Antibody Fv variants against an IrrE N-terminal-like domain-containing protein

The target was an IrrE N-terminal-like domain-containing protein: MDELITYLINWGFDHGFGVTFTDQLPTSLAGFSSQKDKAVWINTSWRNKPEYGFVVAHEMGHLIGGDEGINRYSSPSLSIKNEYAANVYGVKLIKNYASRQDIEINNRTAFCQTFGIPLVLADLI

The starting Fv, numbered sequentially along each chain, was: VH: QVQLVQSGAEVKKPGASVKVSCKAFGYNFLNSYMHWVRQAPGQGLEWVGWILLRLHLTNYAQKFQGRVTMTRDTSISTAYMELSRLRSDDTAVYYCARMSDVPRNFNIWGQGTMVTVSS VL: DIQMTQSPSSVSASVGDRVTIACRASESISSWLNWYQQRPGKAPQLLIYAASTLQSGVPSRFSGSGSGTDFTLTINSLQPEDFATYYCQQGGGRNFTFGGGTKLEIK

Here is the predicted structure of the unmutated complex.
Amino acid sequence: MDELITYLINWGFDHGFGVTFTDQLPTSLAGFSSQKDKAVWINTSWRNKPEYGFVVAHEMGHLIGGDEGINRYSSPSLSIKNEYAANVYGVKLIKNYASRQDIEINNRTAFCQTFGIPLVLADLI
Amino acid sequence: QVQLVQSGAEVKKPGASVKVSCKAFGYNFLNSYMHWVRQAPGQGLEWVGWILLRLHLTNYAQKFQGRVTMTRDTSISTAYMELSRLRSDDTAVYYCARMSDVPRNFNIWGQGTMVTVSS
Amino acid sequence: DIQMTQSPSSVSASVGDRVTIACRASESISSWLNWYQQRPGKAPQLLIYAASTLQSGVPSRFSGSGSGTDFTLTINSLQPEDFATYYCQQGGGRNFTFGGGTKLEIK
Repeated sequence: MDELITYLINWGFDHGFGVTFTDQLPTSLAGFSSQKDKAVWINTSWRNKPEYGFVVAHEMGHLIGGDEGINRYSSPSLSIKNEYAANVYGVKLIKNYASRQDIEINNRTAFCQTFGIPLVLADLI
Repeated sequence: QVQLVQSGAEVKKPGASVKVSCKAFGYNFLNSYMHWVRQAPGQGLEWVGWILLRLHLTNYAQKFQGRVTMTRDTSISTAYMELSRLRSDDTAVYYCARMSDVPRNFNIWGQGTMVTVSS
Repeated sequence: DIQMTQSPSSVSASVGDRVTIACRASESISSWLNWYQQRPGKAPQLLIYAASTLQSGVPSRFSGSGSGTDFTLTINSLQPEDFATYYCQQGGGRNFTFGGGTKLEIK
């Protein structure tokens, strides 16, 4: 997990995006991205570390997709177009990480649990 | 007031290690990256690496990989840089610098710590 | 790593002169280029970030420009207190490398 988050932070720097943390958001929000600031903020008051990697990857999906304004994340959405696109991109980034590290997990549920991906997204693996 | 206060000057023999501290004041220490930058006498600035303080994640310049270790003690808002197997060309002023509210720049710097390596 | 080439390495100029310092990145860093001023015996101080944005409290005679690989710092109407060394620094990649520095000497 720590290696995944390091990969995503470095991927962000290489693509013109920053990752930082804040303690000033409601506990219901995992984080947000800002296209203006080219950055992702992760809410330290949200839930435990295992899902921070996916939150970062999801918010990078908003930034790559050119989604304007402040893009907030509280839980995965399958029905909102730009949220679903960010989910798809976020999973893609984590799959690319796994491939680069020669990590082979042949079960979609196990993959999600290993990388902190919400299980509702297992079909995207 | 936001500031970074570093430990005092050190004199070391070749082959020893040095551990420089950087104590943060006036902001949430864990919401930032701490960068380390050194400057040999009469020379330019050389980036050593960063630590993401909340997660204890590090990234080191290739030149220092294997000799540098960046750590922190969250209970006292203090970051550390340890450099091992010292040699004379490690003689430099070592700075800590914060990166947080405006990503990708170092807006707050410590006062610097002179490390002298001499036989 | 992204290499930063800074030129000139030193420059002598008179009070009132206009001075331009160049910095070139080995690959595109978009606008993620910072400028620092370092006076003798002091820690560096941020002057300009994101290529062209002045840090709070920096005099308007300082300006920055460029994007991609080629950047400049300009000091209009040079003052005696501007005698210092200037560094560019890239934040466009995972490593945050500095240019070699430009020492500005007042004639």

All structures and outcomes were computed predictions, and binding was never measured.

The first design combined heavy-chain Y33→H with light-chain G92→R. The tyrosine had packed against target I9 and F13 and hydrogen-bonded to the V19 backbone, while the glycine had grazed target F13 and D14. The pair scored below the start. The arginine reached target H15 and the D14 backbone, but the histidine only brushed the tyrosine's partners, a loss that probably outweighed the gain.

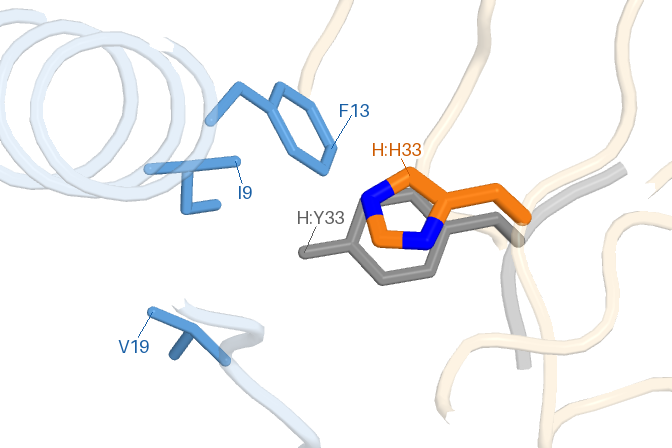
Heavy-chain Y33→H beside target I9, F13 and V19, with the old side chain gray, the new one orange and target residues blue. These views use one predicted model apiece and draw its polar contacts as dashes; the description keeps to bonds found in a majority of the models.

Heavy-chain L52→D replaced a leucine that rested on target F21. It was predicted to be strongly deleterious, and no reliable binding pose emerged. Burying a carboxylate against an aromatic ring was the likely cost.

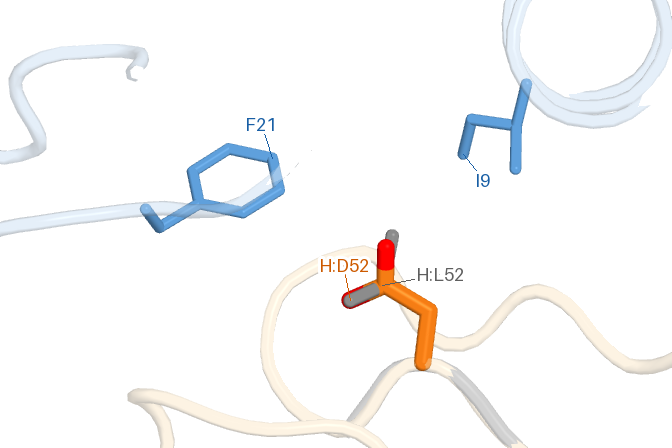
Heavy-chain L52→D, overlaid on the earlier pose, with target I9 and F21.

Heavy-chain L52→M, at the same contact with target F21, was paired with light-chain R94→L. The arginine had touched target N10 and held D14 through a salt bridge and a backbone hydrogen bond. The design scored far below the start and could not be placed with confidence. Leucine cannot form the salt bridge, though the flexible methionine may also have fitted poorly.

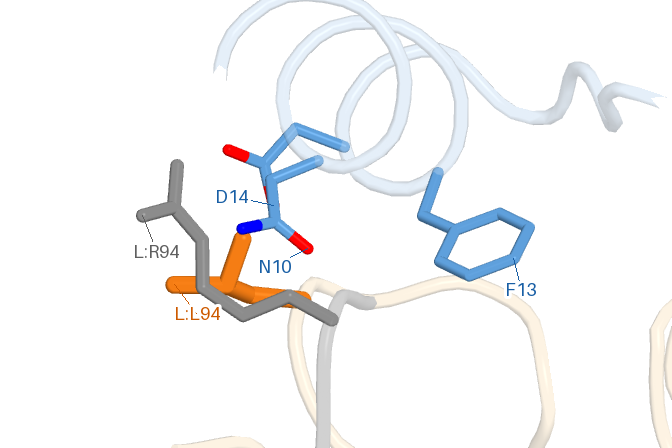
Light-chain R94→L with target N10, F13 and D14.

Heavy-chain W50→R/light-chain R94→Q changed the tryptophan lying on target I9 and F13 and the arginine paired with target D14. The predicted effect was strongly deleterious, leaving the pose uncertain. Either added charge at a hydrophobic patch or lost charge beside an aspartate could explain it.

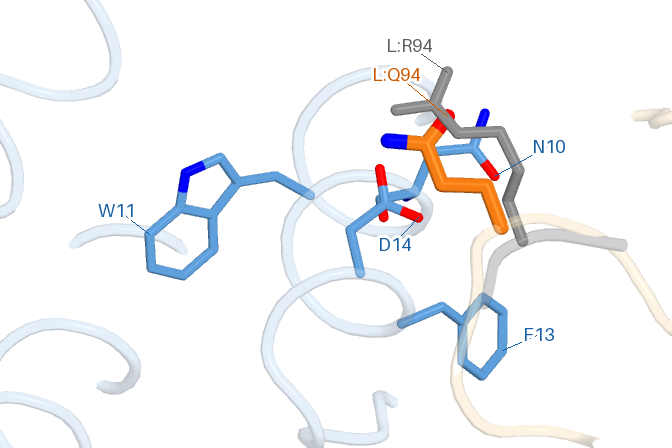
Light-chain R94→Q, overlaid on the earlier pose, with target N10, W11, F13 and D14.

Heavy-chain Y33→K/light-chain F96→M exchanged two aromatic residues that both contacted target F13. This design fell far below the start, without a dependable pose. Both rings may have helped enclose the target phenylalanine, but their contributions were not separated.

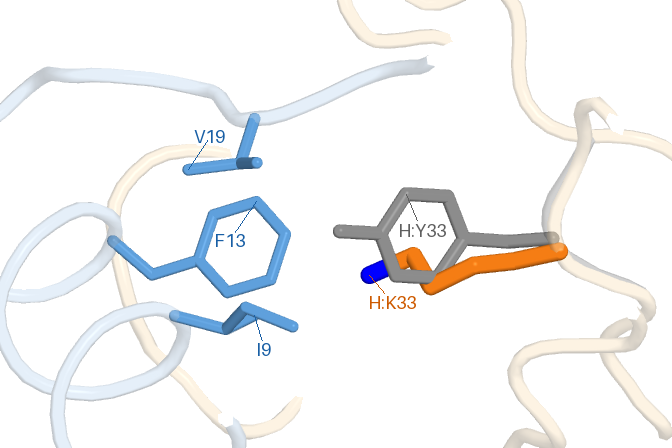
Heavy-chain Y33→K, overlaid on the earlier pose, with target I9, F13 and V19.

Heavy-chain Y33→R/light-chain R94→N altered the tyrosine on target I9, F13 and V19 and the arginine on target N10 and D14. It scored far below the start, and its placement was unresolved. Aromatic packing and charge pairing were probably lost together.

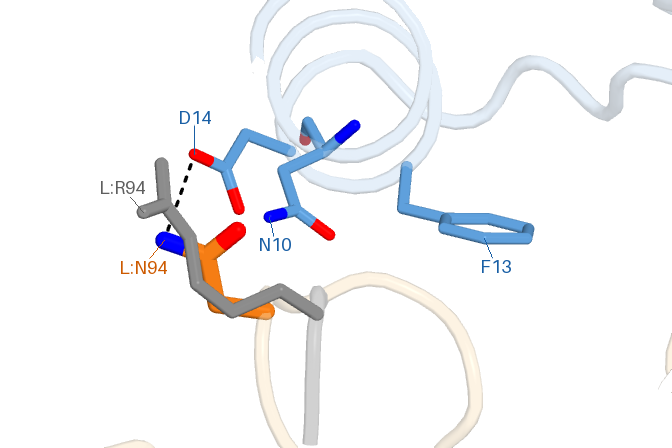
Light-chain R94→N with target N10, F13 and D14.

In heavy-chain N31→D/P103→G, the asparagine had leaned on target F21 and the proline had made no lasting contact. The pair was predicted to be beneficial and was carried forward as the best design so far. The aspartate hydrogen-bonded to target T22, despite the like charge of nearby D23. Heavy-chain R54 gained a salt bridge to target D23 as heavy-chain N28 lost its hydrogen bond there, and heavy-chain N59 bonded to target N10. These polar contacts, a more flexible loop, or both may have helped.

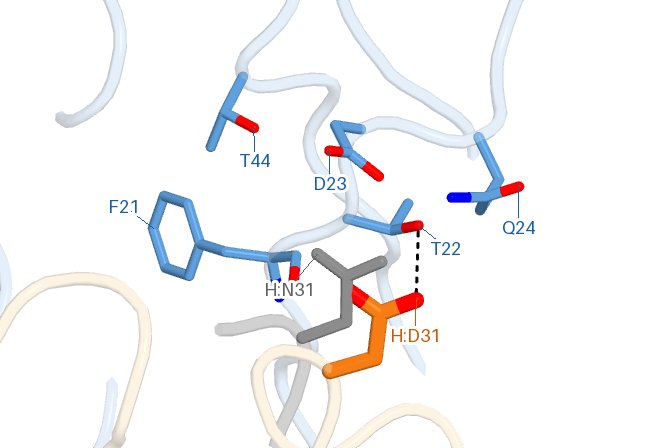
Heavy-chain N31→D with target F21, T22, D23, Q24 and T44.

Light-chain R94→D reversed the charge of the residue contacting target N10 and D14. The result was far below the best design so far, with no trustworthy pose. A salt bridge had presumably become a repulsion, consistent with the poor showing of the other designs lacking this arginine.

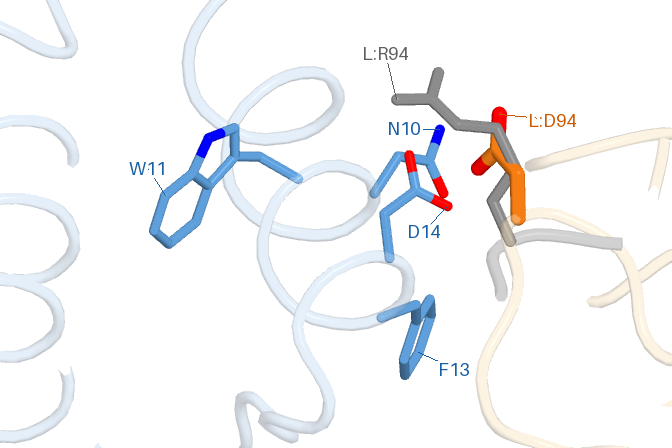
Light-chain R94→D, overlaid on the earlier pose, with target N10, W11, F13 and D14.

Heavy-chain R104→L replaced an arginine that lay against target F13 and G16 and hydrogen-bonded to the G16 backbone. The mutation scored above the best design so far and was kept. Leucine contacted target F13, G16 and F17, and heavy-chain D101 gained a hydrogen bond to target W41. The benefit may have come less from leucine's packing than from removing a long, positive side chain near target K38.

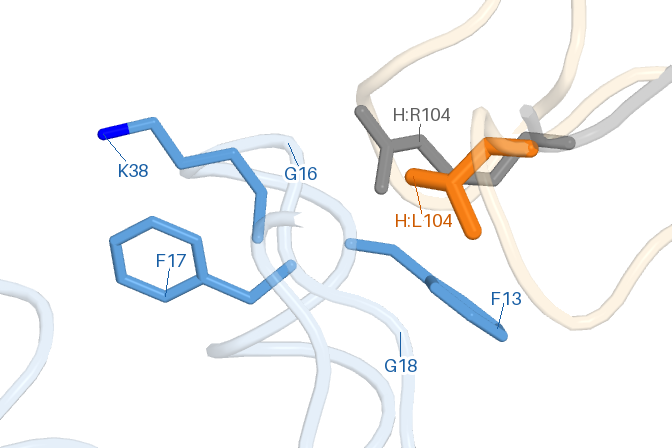
Heavy-chain R104→L with target F13, G16, F17, G18 and K38.

Light-chain G92→Y/G93→I added side chains to adjacent glycines. The first had skimmed target F13, and the second had formed a backbone-to-backbone hydrogen bond with it. The pair was predicted to be deleterious. Tyrosine packed against target D14, but isoleucine scarcely reached that residue and the backbone bond disappeared, suggesting that added bulk had shifted the loop.

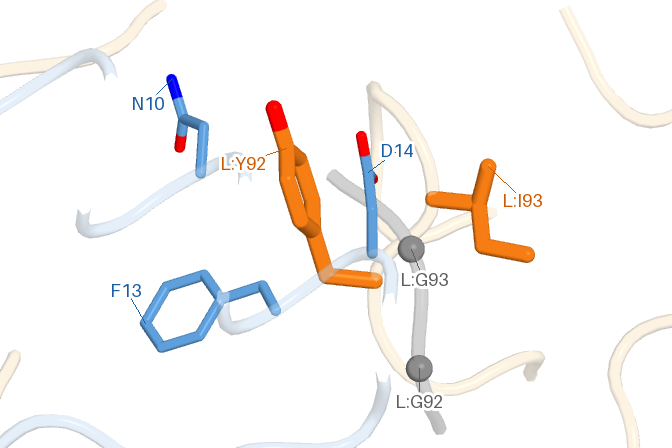
Light-chain G92→Y/G93→I with target N10, F13 and D14.

Heavy-chain N59→T/L104→S changed the asparagine bonded to target N10 and the leucine on target F13, G16 and F17. The design scored above the best so far and replaced it. Threonine kept the hydrogen bond, while serine made only marginal contact with target F13. Heavy-chain D101 gained a hydrogen bond to target T20, and heavy-chain N28 regained its bond to target D23. Leucine's packing thus appeared dispensable, and a smaller residue may have let the loop settle, although neither mutation was tested alone.

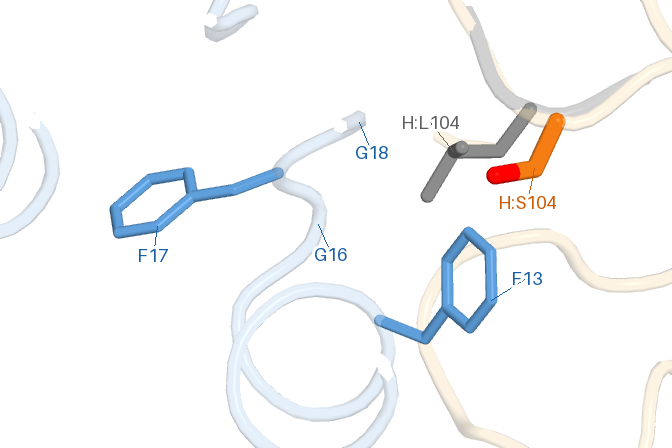
Heavy-chain L104→S with target F13, G16, F17 and G18.

Heavy-chain L52→I/L57→G altered one leucine on target F21 and another on target D2 and I5. It was predicted to be strongly deleterious and yielded no convincing complex. Glycine removed a packing side chain, and isoleucine's branching near the backbone may have suited the target phenylalanine poorly.

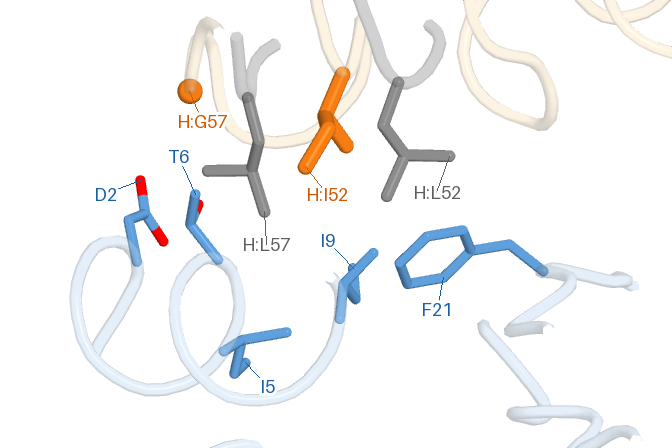
Heavy-chain L52→I/L57→G with target D2, I5, T6, I9 and F21.

Heavy-chain D31→E/S104→D lengthened the aspartate bonded to target T22 and replaced the serine that grazed target F13. This pair scored far below the best design so far, and its pose was uncertain. Glutamate may have brought its charge nearer target D23, or the new aspartate may have been costly to bury beside target F13.

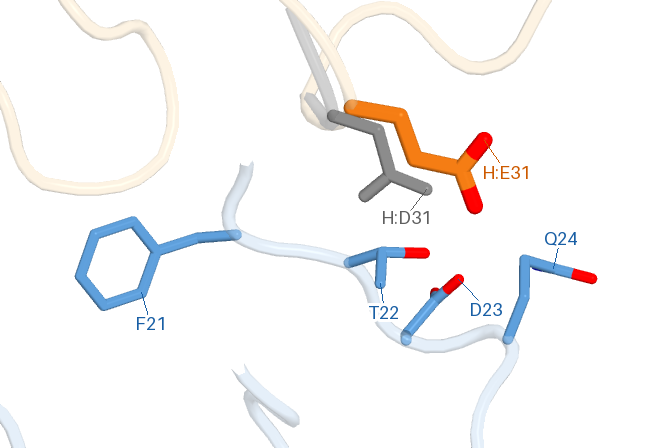
Heavy-chain D31→E, overlaid on the earlier pose, with target F21, T22, D23 and Q24.

Light-chain G93→I, on its own, replaced the glycine whose backbone bonded to that of target F13. The mutation was predicted to be strongly deleterious. Isoleucine packed against target D14, but the backbone bond was lost, as were hydrogen bonds from heavy-chain N28 to target D23 and from heavy-chain D101 to target T20 and W41. Heavy-chain W50 newly engaged target N10. Such distant changes suggested that the side chain had shifted the whole Fv.

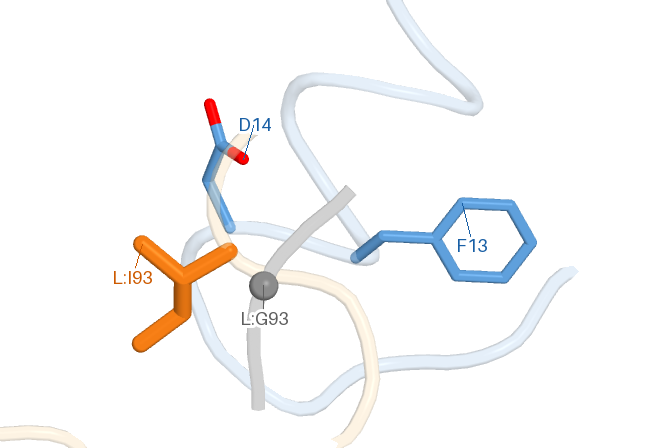
Light-chain G93→I with target F13 and D14.

Heavy-chain D31→Q/light-chain G93→I changed the residues hydrogen-bonded to target T22 and F13, respectively. It scored far below the best design so far. Glutamine only brushed target T20 through Q24, and isoleucine again met target D14 without the backbone bond. Because the light-chain mutation was strongly deleterious alone, the glutamine's share was unclear.

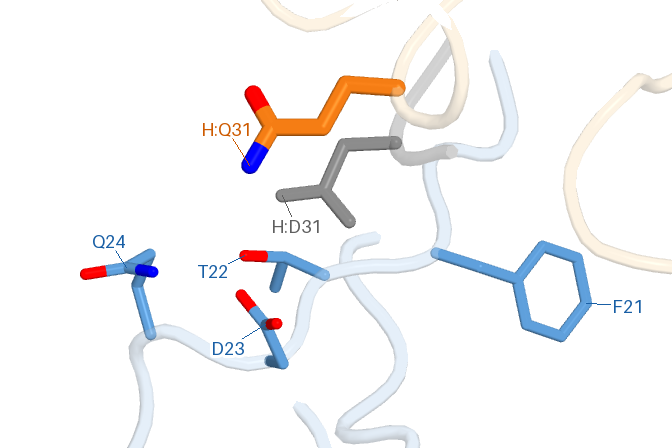
Heavy-chain D31→Q with target F21, T22, D23 and Q24.

The best design overall carried heavy-chain N31→D/N59→T/P103→G/R104→S and an unchanged light chain. It scored far above the start, with a confidently predicted interface: VH: QVQLVQSGAEVKKPGASVKVSCKAFGYNFLDSYMHWVRQAPGQGLEWVGWILLRLHLTTYAQKFQGRVTMTRDTSISTAYMELSRLRSDDTAVYYCARMSDVGSNFNIWGQGTMVTVSS VL: DIQMTQSPSSVSASVGDRVTIACRASESISSWLNWYQQRPGKAPQLLIYAASTLQSGVPSRFSGSGSGTDFTLTINSLQPEDFATYYCQQGGGRNFTFGGGTKLEIK

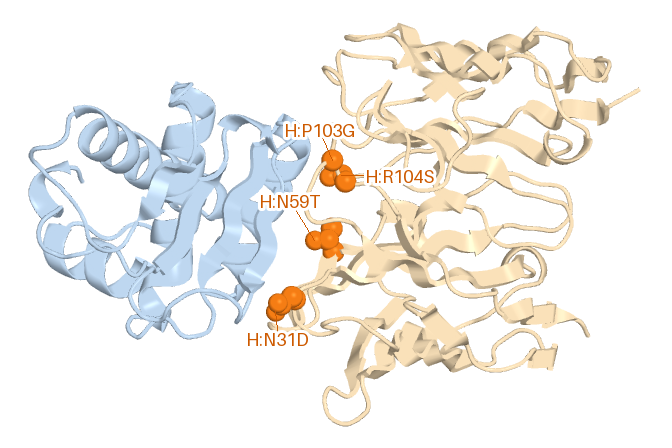
The final complex, with the target pale blue, the binder pale orange and side chains differing from the start as orange spheres.

The predictions favored aromatic and hydrophobic cover for the target's nonpolar residues. Heavy-chain Y33 and W50 covered target I9 and F13, joined at F13 by heavy-chain M99 and light-chain F96, while heavy-chain L52, L55 and L57 spanned target F21 and I5. Around this core they favored arginine at light-chain 94 to pair with target D14, and glycine at light-chain 93 to approach the target backbone. Short polar residues at heavy-chain 31 and 59 bonded to target T22 and N10, and a small, uncharged residue at heavy-chain 104, next to glycine at 103, accompanied bonds from heavy-chain D101 to target T20 and W41, though these choices were tested only in pairs.

Single mutations argued most clearly against an acidic residue at heavy-chain 52 or light-chain 94, bulk at light-chain 93 and arginine at heavy-chain 104. Paired mutations also argued against trading the core aromatic residues for charged ones or lengthening heavy-chain D31.